The target is a fluoroacetyl-CoA-specific thioesterase-like domain-containing protein: MQIWRTPETVDLLTAAVAPGDRIDRSFEVGAGMLTDHVPGSPPVLSTPALIGLLEDTAAGILRPRLAPGASSVGTWIGVHHRAPALSGDRVDVAATVATVAGRWITFDVTASVAGRVIGNGQVTQTLIRATKA

The starting binder is a nanobody: QVQLVESGGGVVQAGGSLRLSCAASGSKLYYYPTAWYRQAPGNVRRLVAAILPSSYFKNYEDSVRGRFTISRDNAENTVSLQMNSLKPEDTAIYYCNVDLTSISSTTSYKSWGQGTQVTVSS

Predicted starting complex, target first:
Amino acid sequence: MQIWRTPETVDLLTAAVAPGDRIDRSFEVGAGMLTDHVPGSPPVLSTPALIGLLEDTAAGILRPRLAPGASSVGTWIGVHHRAPALSGDRVDVAATVATVAGRWITFDVTASVAGRVIGNGQVTQTLIRATKA
Amino acid sequence: QVQLVESGGGVVQAGGSLRLSCAASGSKLYYYPTAWYRQAPGNVRRLVAAILPSSYFKNYEDSVRGRFTISRDNAENTVSLQMNSLKPEDTAIYYCNVDLTSISSTTSYKSWGQGTQVTVSS
């Protein structure tokens, strides 16, 4: 098996991340997150907003660990949008580090409303050197 | 550890405007979801507006949509709430909030400012 990886990245974090590291966040669905794909039906959480919640939650593991001059950016997203959520619903999001491959950190992500999975998949955050804060 | 300091509260007539500001030290606000909450007398603290760090999504409580605007200034490390067309029911203590995380935490960690009073007279 050939392994493709960038040979450096350890200087981009002040503390390592490891598979199994996890963060949970909750969000209320608001008007800025909705779409109306079916006329006459209530607006529902849009897929782009769901992806934003998943990505933002995953990045939350990395942000307090970023070294000076470093940043993380989303570079890959693969998500199933399994069920609707309505305005006012509380979306519980979990992100767990699945793999660490140099500067690429991939997370398993899940969003739920009242225990019902509304979306799940994976997100990759890439560590980069930022020029400004 | 993050410290949050709100400013900009005061007394204003109905129909007037105020701009609240929250200055952060100890971490960068654009790392985390940030929000304004408010608490009217006898009520629980509830969300007014939120802004996500990695997308331009802004979320507003229904009663303030179109009147309030949340914004973030990354260079000044501040989050602001522009409040227009103020009503007596907007009277409350307004709190700045950051949804922090810790290394190896299984839950998020919220930090709060001490609050700034907004009073809207009729």
């Amino acid at each position: 098996m050939q392994i493709w990886r960038t040979p450096e990245t350890v200087d981009l974090l002040t503390a390592a991340v490891a598979p199994g590291d996890r963060i949970d966040r909750s969000f209320e669905v608001g008007a800025g997150m909705l779409t109306d794909h079916v006329p006459g039906s209530p607006p529902v959480l849009s897929t782009p907003a769901l992806i934003g919640l998943l990505e933002d939650t995953a990045a939350g593991i990395l942000r307090p660990r970023l070294a000076p001059g470093a940043s993380s950016v989303g570079t890959w997203i693969g998500v199933h949008h399994r069920a609707p959520a309505l305005s006012g619903d509380r979306v519980d999001v979990a992100a767990t580090v699945a793999t660490v491959a140099g500067r690429w950190i991939t997370f398993d992500v899940t969003a739920s409303v009242a225990g019902r999975v509304i979306g799940n998949g994976q997100v990759t955050q890439t560590l980069i050197r930022a020029t400004k804060a | 550890q993050v410290q949050l300091v709100e400013s900009g509260g005061g007394v204003v007539q109905a129909g007037g405007s105020l701009r609240l500001s929250c200055a952060a030290s100890g971490s960068k606000l654009y790392y985390y979801p940030t929000a304004w909450y408010r608490q009217a007398p006898g009520n629980v603290r509830r969300l007014v507006a939120a802004i996500l760090p990695s997308s331009y999504f802004k979320n507003y409580e229904d009663s303030v949509r179109g009147r309030f605007t949340i914004s973030r200034d990354n260079a000044e490390n501040t989050v602001s709430l522009q409040m227009n067309s103020l009503k007596p029911e907007d009277t409350a203590i307004y709190y700045c909030n950051v949804d922090l995380t810790s290394i190896s935490s299984t839950t998020s960690y919220k930090s709060w400012g001490q609050g700034t009073q907004v009073t809207v007279s009729s």

The site spans the target's strand residues between Asp21 and Val29, the loop from Gly30 to Met33, and helical residues including Ala49, Asp56 and Arg63. Numbering is sequential along each chain, not by an antibody scheme. All structures and shifts in binding are computed, and none has been checked by experiment.

Round 1 changes serine 54 to glutamine, asparagine 59 to threonine and threonine 101 to aspartate. In CDR2, Ser54 hydrogen-bonds to target Asp56, and Asn59 to the target backbone at Glu28 and Gly30; in CDR3, Thr101 touches target Ile23. The set is predicted to diminish binding sharply. No reliable pose emerges, though lost hydrogen bonds are a plausible cause.

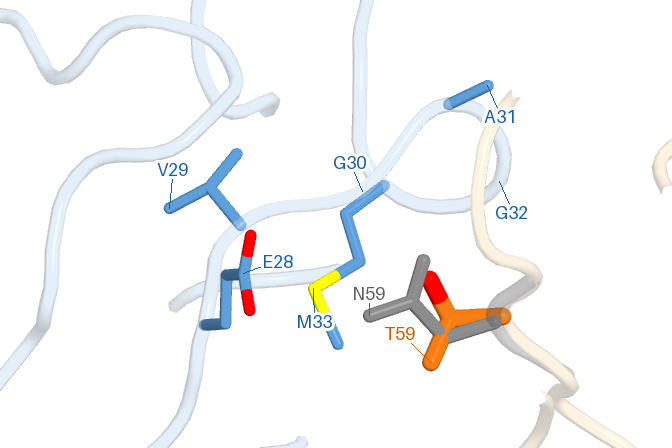
Asparagine 59 to threonine, overlaid on the earlier pose, with the old side chain gray, the new orange and target Glu28 to Met33 blue. Here and below, any dashes link polar atoms that lie close in one sampled model; the text counts only contacts that most of the models share.

Round 2 swaps tyrosine 31 to lysine, threonine 101 to tyrosine and serine 104 to glycine. Tyr31 in CDR1 rests on target Arg63 and Thr101 on target Ile23, while Ser104 in CDR3 has no steady partner. Predicted binding falls steeply. The pose is uncertain, but lysine beside an arginine could be repelled.

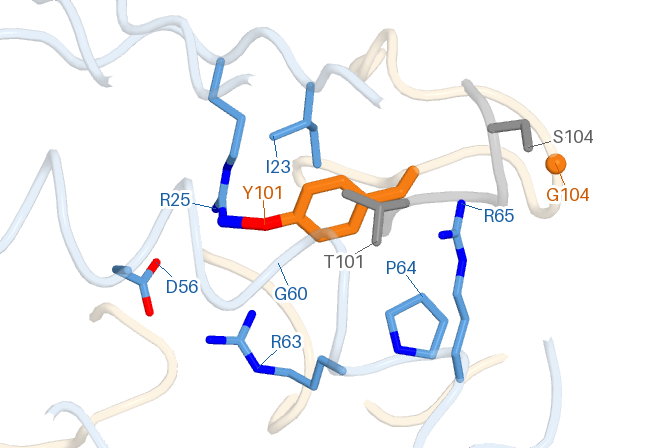
Threonine 101 to tyrosine and serine 104 to glycine, with target Ile23, Arg63 and Arg65.

Round 3 changes aspartate 99 to tryptophan in CDR3, where the aspartate holds target Arg25 through a salt bridge, a backbone hydrogen bond and packing. This is predicted to diminish binding greatly. The binder cannot be placed with confidence, probably because a bulky, neutral ring cannot replace the charge pair.

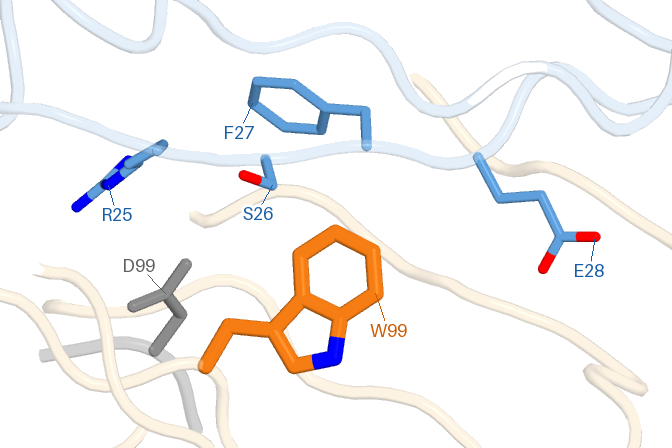
Aspartate 99 to tryptophan, with target Arg25 to Glu28.

Round 4 combines tyrosine 30 to methionine, tyrosine 31 to isoleucine and serine 54 to tyrosine. Tyr30 in CDR1 lacks a steady contact; the other two meet target Arg63 and Asp56, respectively. Modelled binding diminishes, with no dependable pose. A ring may not fit the serine's place, although the swaps cannot be separated.

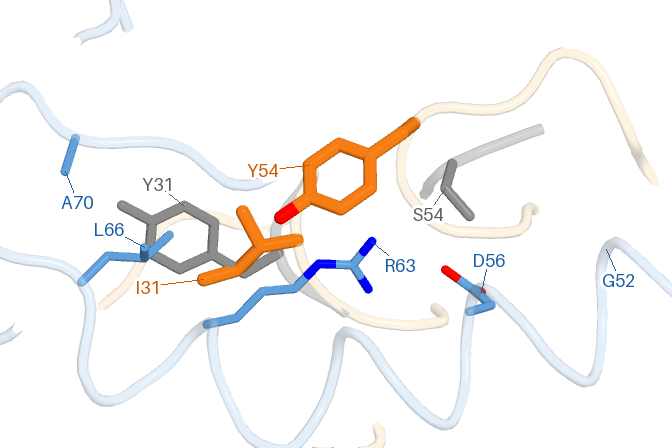
Serine 54 to tyrosine and tyrosine 31 to isoleucine, overlaid on the earlier pose, with target Asp56 and Arg63.

Round 5 changes only serine 54 to histidine, replacing a hydrogen-bond partner of target Asp56. The swap is predicted to diminish binding. Its contacts are unresolved, but all three larger replacements appear in losing designs, suggesting that a small hydroxyl suits this carboxylate.

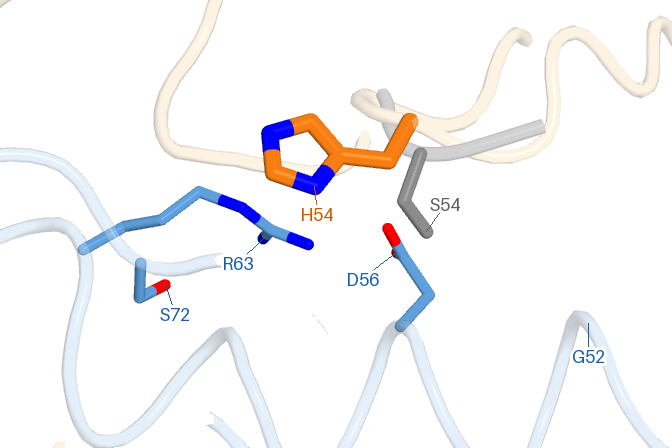
Serine 54 to histidine, with target Gly52, Asp56 and Arg63.

Round 6 takes tyrosine 30 to aspartate, leucine 100 to glutamine and threonine 101 to glutamine. Only Thr101 has a steady partner, target Ile23. Together they diminish predicted binding, and without a trustworthy pose the cause stays open.

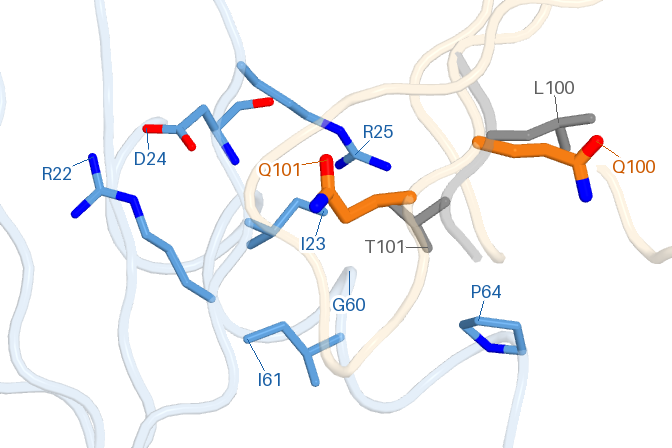
Threonine 101 and leucine 100 each to glutamine, overlaid on the earlier pose, with target Arg22 to Arg25.

Round 7 swaps phenylalanine 57 to leucine in CDR2, where the ring lies against target Pro48 and Ala49. This is predicted to boost binding, and the variant becomes the current lead. Leu57 touches target Met33, Ala49 and Leu53, while binder Pro33 gains contact with target Phe27. A branched aliphatic chain seems to fit this hydrophobic patch better than a flat ring.

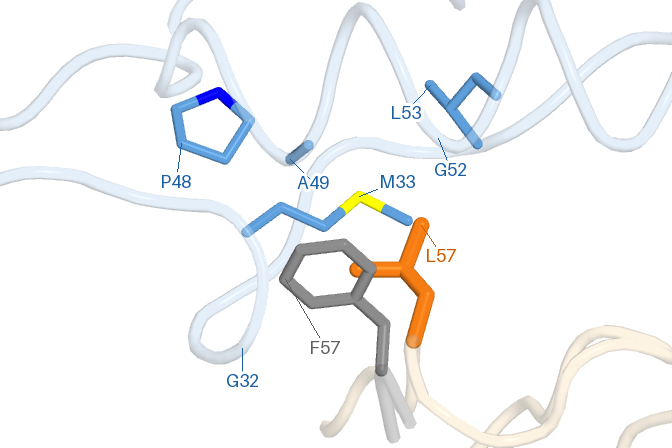
Phenylalanine 57 to leucine, with target Met33, Pro48, Ala49 and Leu53.

Round 8 changes tyrosine 32 to leucine, leucine 52 to alanine and asparagine 59 to tyrosine. On the target, the first touches Pro64, the second Phe27 and Asp56, and the third bonds to the backbone of Glu28, Gly30 and Ala31. Computed binding drops far below that of the current lead. No pose is secure; lost packing and lost hydrogen bonds may both contribute.

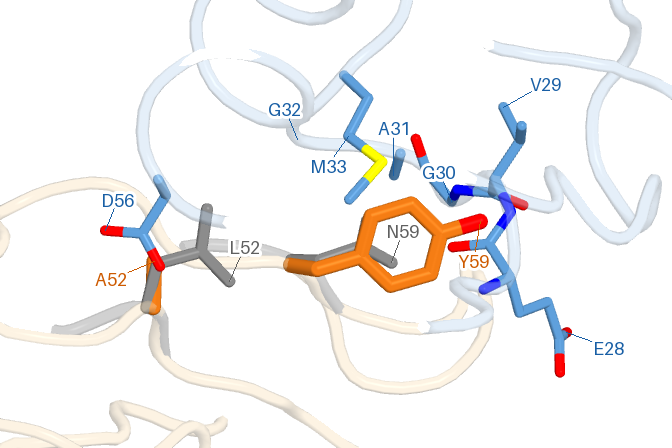
Asparagine 59 to tyrosine and leucine 52 to alanine, overlaid on the earlier pose, with target Glu28 to Met33 and Asp56.

Round 9 takes proline 33 to leucine in CDR1. The proline sits against target Arg25 and Phe27. The swap is expected to diminish binding strongly. It yields no convincing pose, perhaps because leucine needs more room than the compact ring.

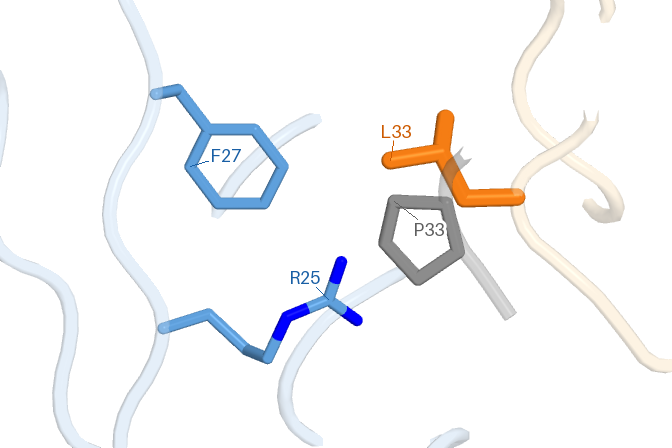
Proline 33 to leucine, with target Arg25 and Phe27.

Round 10 changes leucine 57 to tyrosine, at the patch of target Met33, Ala49 and Leu53. Predicted binding diminishes. Tyr57 touches target Ala49 and bonds to its backbone but leaves the other two. Binder Ser54 and Asn59 each lose a hydrogen bond, and Pro33 parts from target Phe27. An aromatic ring here apparently keeps its neighbours from seating closely.

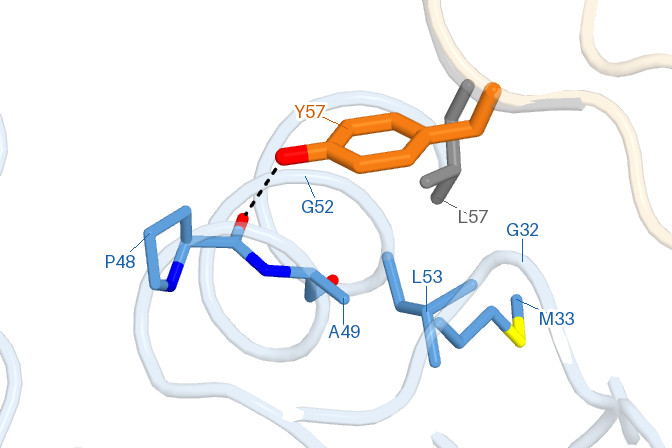
Leucine 57 to tyrosine, with target Met33, Ala49 and Leu53.

Round 11 combines tyrosine 30 to glutamate, proline 53 to alanine and tyrosine 109 to lysine. Tyr30 grazes target Arg63, Pro53 in CDR2 rests on target Asp56 and Arg63, and Tyr109 in CDR3 has no steady partner. The trio is predicted to boost binding greatly and joins Leu57 in the current lead. Ala53 keeps the Arg63 contact and makes a backbone hydrogen bond to target Asp56, while the other positions gain no contacts. Alanine has the backbone NH that proline lacks, a likely explanation, though no variant isolates it.

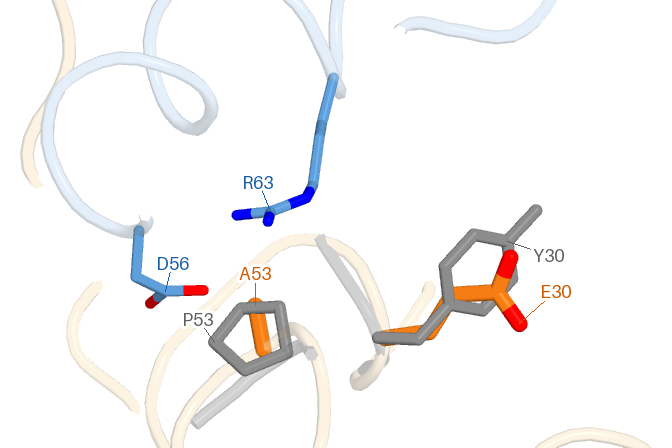
Proline 53 to alanine and tyrosine 30 to glutamate, with target Asp56 and Arg63.

Round 12 swaps serine 55 to glycine in CDR2, and serine 104 to threonine, serine 108 to threonine and lysine 110 to tyrosine in CDR3. None of the old residues steadily touches the target. The prediction is a boost in binding, and all four carry forward. Only Thr104 reaches the target, brushing Arg65, so the contacts do not explain the gain.

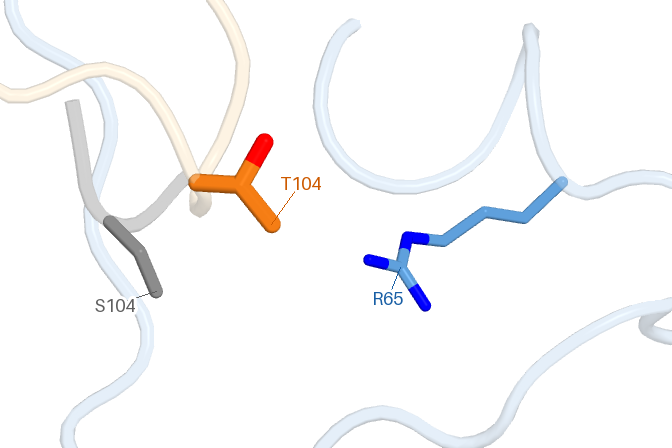
Serine 104 to threonine, with target Arg65.

Round 13 changes tyrosine 56 to threonine, aspartate 99 to glutamate and serine 102 to glutamate. Tyr56 in CDR2 covers target Gly52, Asp99 pairs with target Arg25, and Ser102 skims target Arg22 and Ile23. These swaps are predicted to diminish binding severely. Thr56 loses its contact, and Glu99 bonds to the backbone of target Ser26 but forms no salt bridge. Despite new hydrogen bonds elsewhere, the longer acid may misplace a key charge.

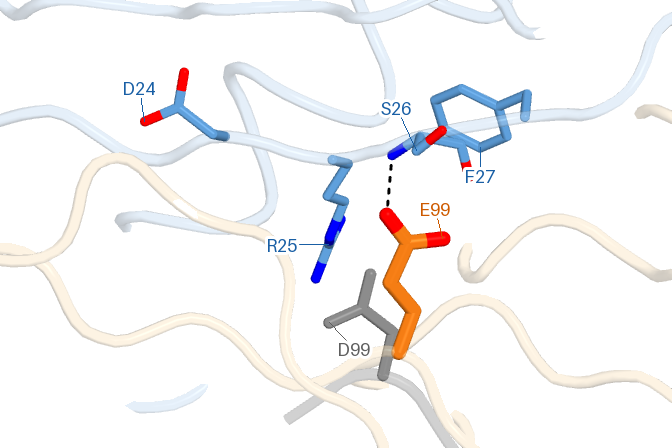
Aspartate 99 to glutamate, with target Asp24 to Phe27.

Round 14 repeats proline 33 to leucine in the current lead, where the proline still meets target Arg25 and Phe27. Modelled binding is much diminished. Leu33 keeps only Phe27, and binder Ala53 and Asn59 lose hydrogen bonds to target Asp56 and Ala31, respectively. The extra bulk probably shifts CDR2 out of position.

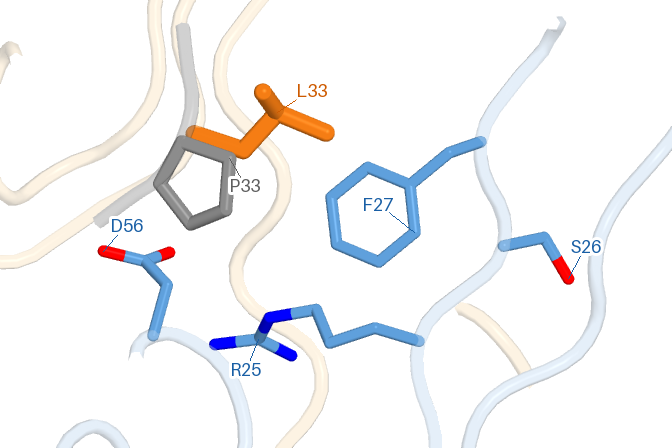
Proline 33 to leucine, with target Arg25, Phe27 and Asp56.

Round 15 takes aspartate 99 to leucine, opposite its salt-bridge partner, target Arg25. A large loss of binding is predicted. Leu99 leans on target Phe27 instead, binder Thr101 loses its bond to target Arg25, and binder Ile103 leaves target Arg22. With the tryptophan and glutamate variants, this suggests that both charge and length matter.

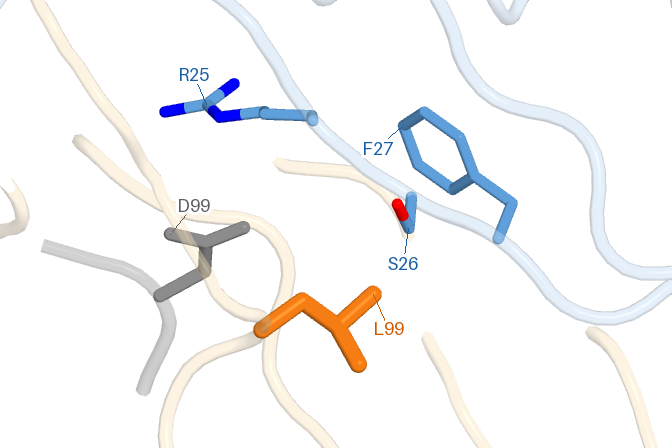
Aspartate 99 to leucine, with target Arg25 to Phe27.

The best design is that of round 12, which also carries the swaps from rounds 7 and 11 and is predicted to bind far better than the start: QVQLVESGGGVVQAGGSLRLSCAASGSKLEYYPTAWYRQAPGNVRRLVAAILASGYLKNYEDSVRGRFTISRDNAENTVSLQMNSLKPEDTAIYYCNVDLTSITSTTTKYSWGQGTQVTVSS

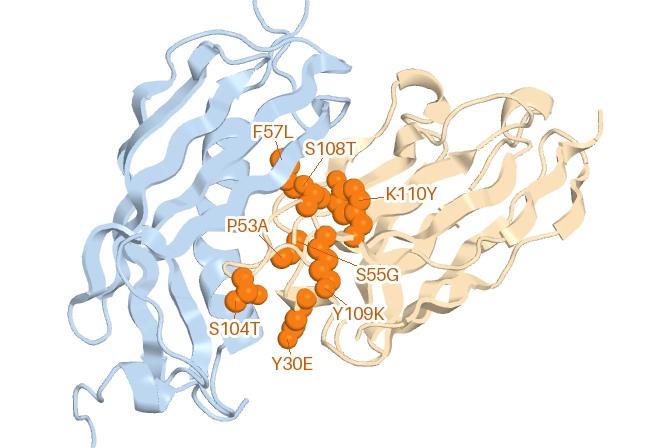
The final complex, with the target pale blue, the binder pale orange and side chains that differ from the start as orange spheres.

For this target, the predictions favor short polar anchors on the binder: Asp99 against target Arg25, Ser54 against target Asp56, and Asn59 along the target backbone at Glu28, Gly30 and Ala31. Alanine at binder position 53 adds a backbone bond to target Asp56, although it and Asn59 are judged only from combined swaps. For packing, they favor a compact proline at binder position 33 beside target Arg25 and Phe27, and leucine at 57 against target Met33 and Ala49. On the binder, they disfavor aromatic rings at 57, added bulk at 33 or 54, and any longer or uncharged residue at 99.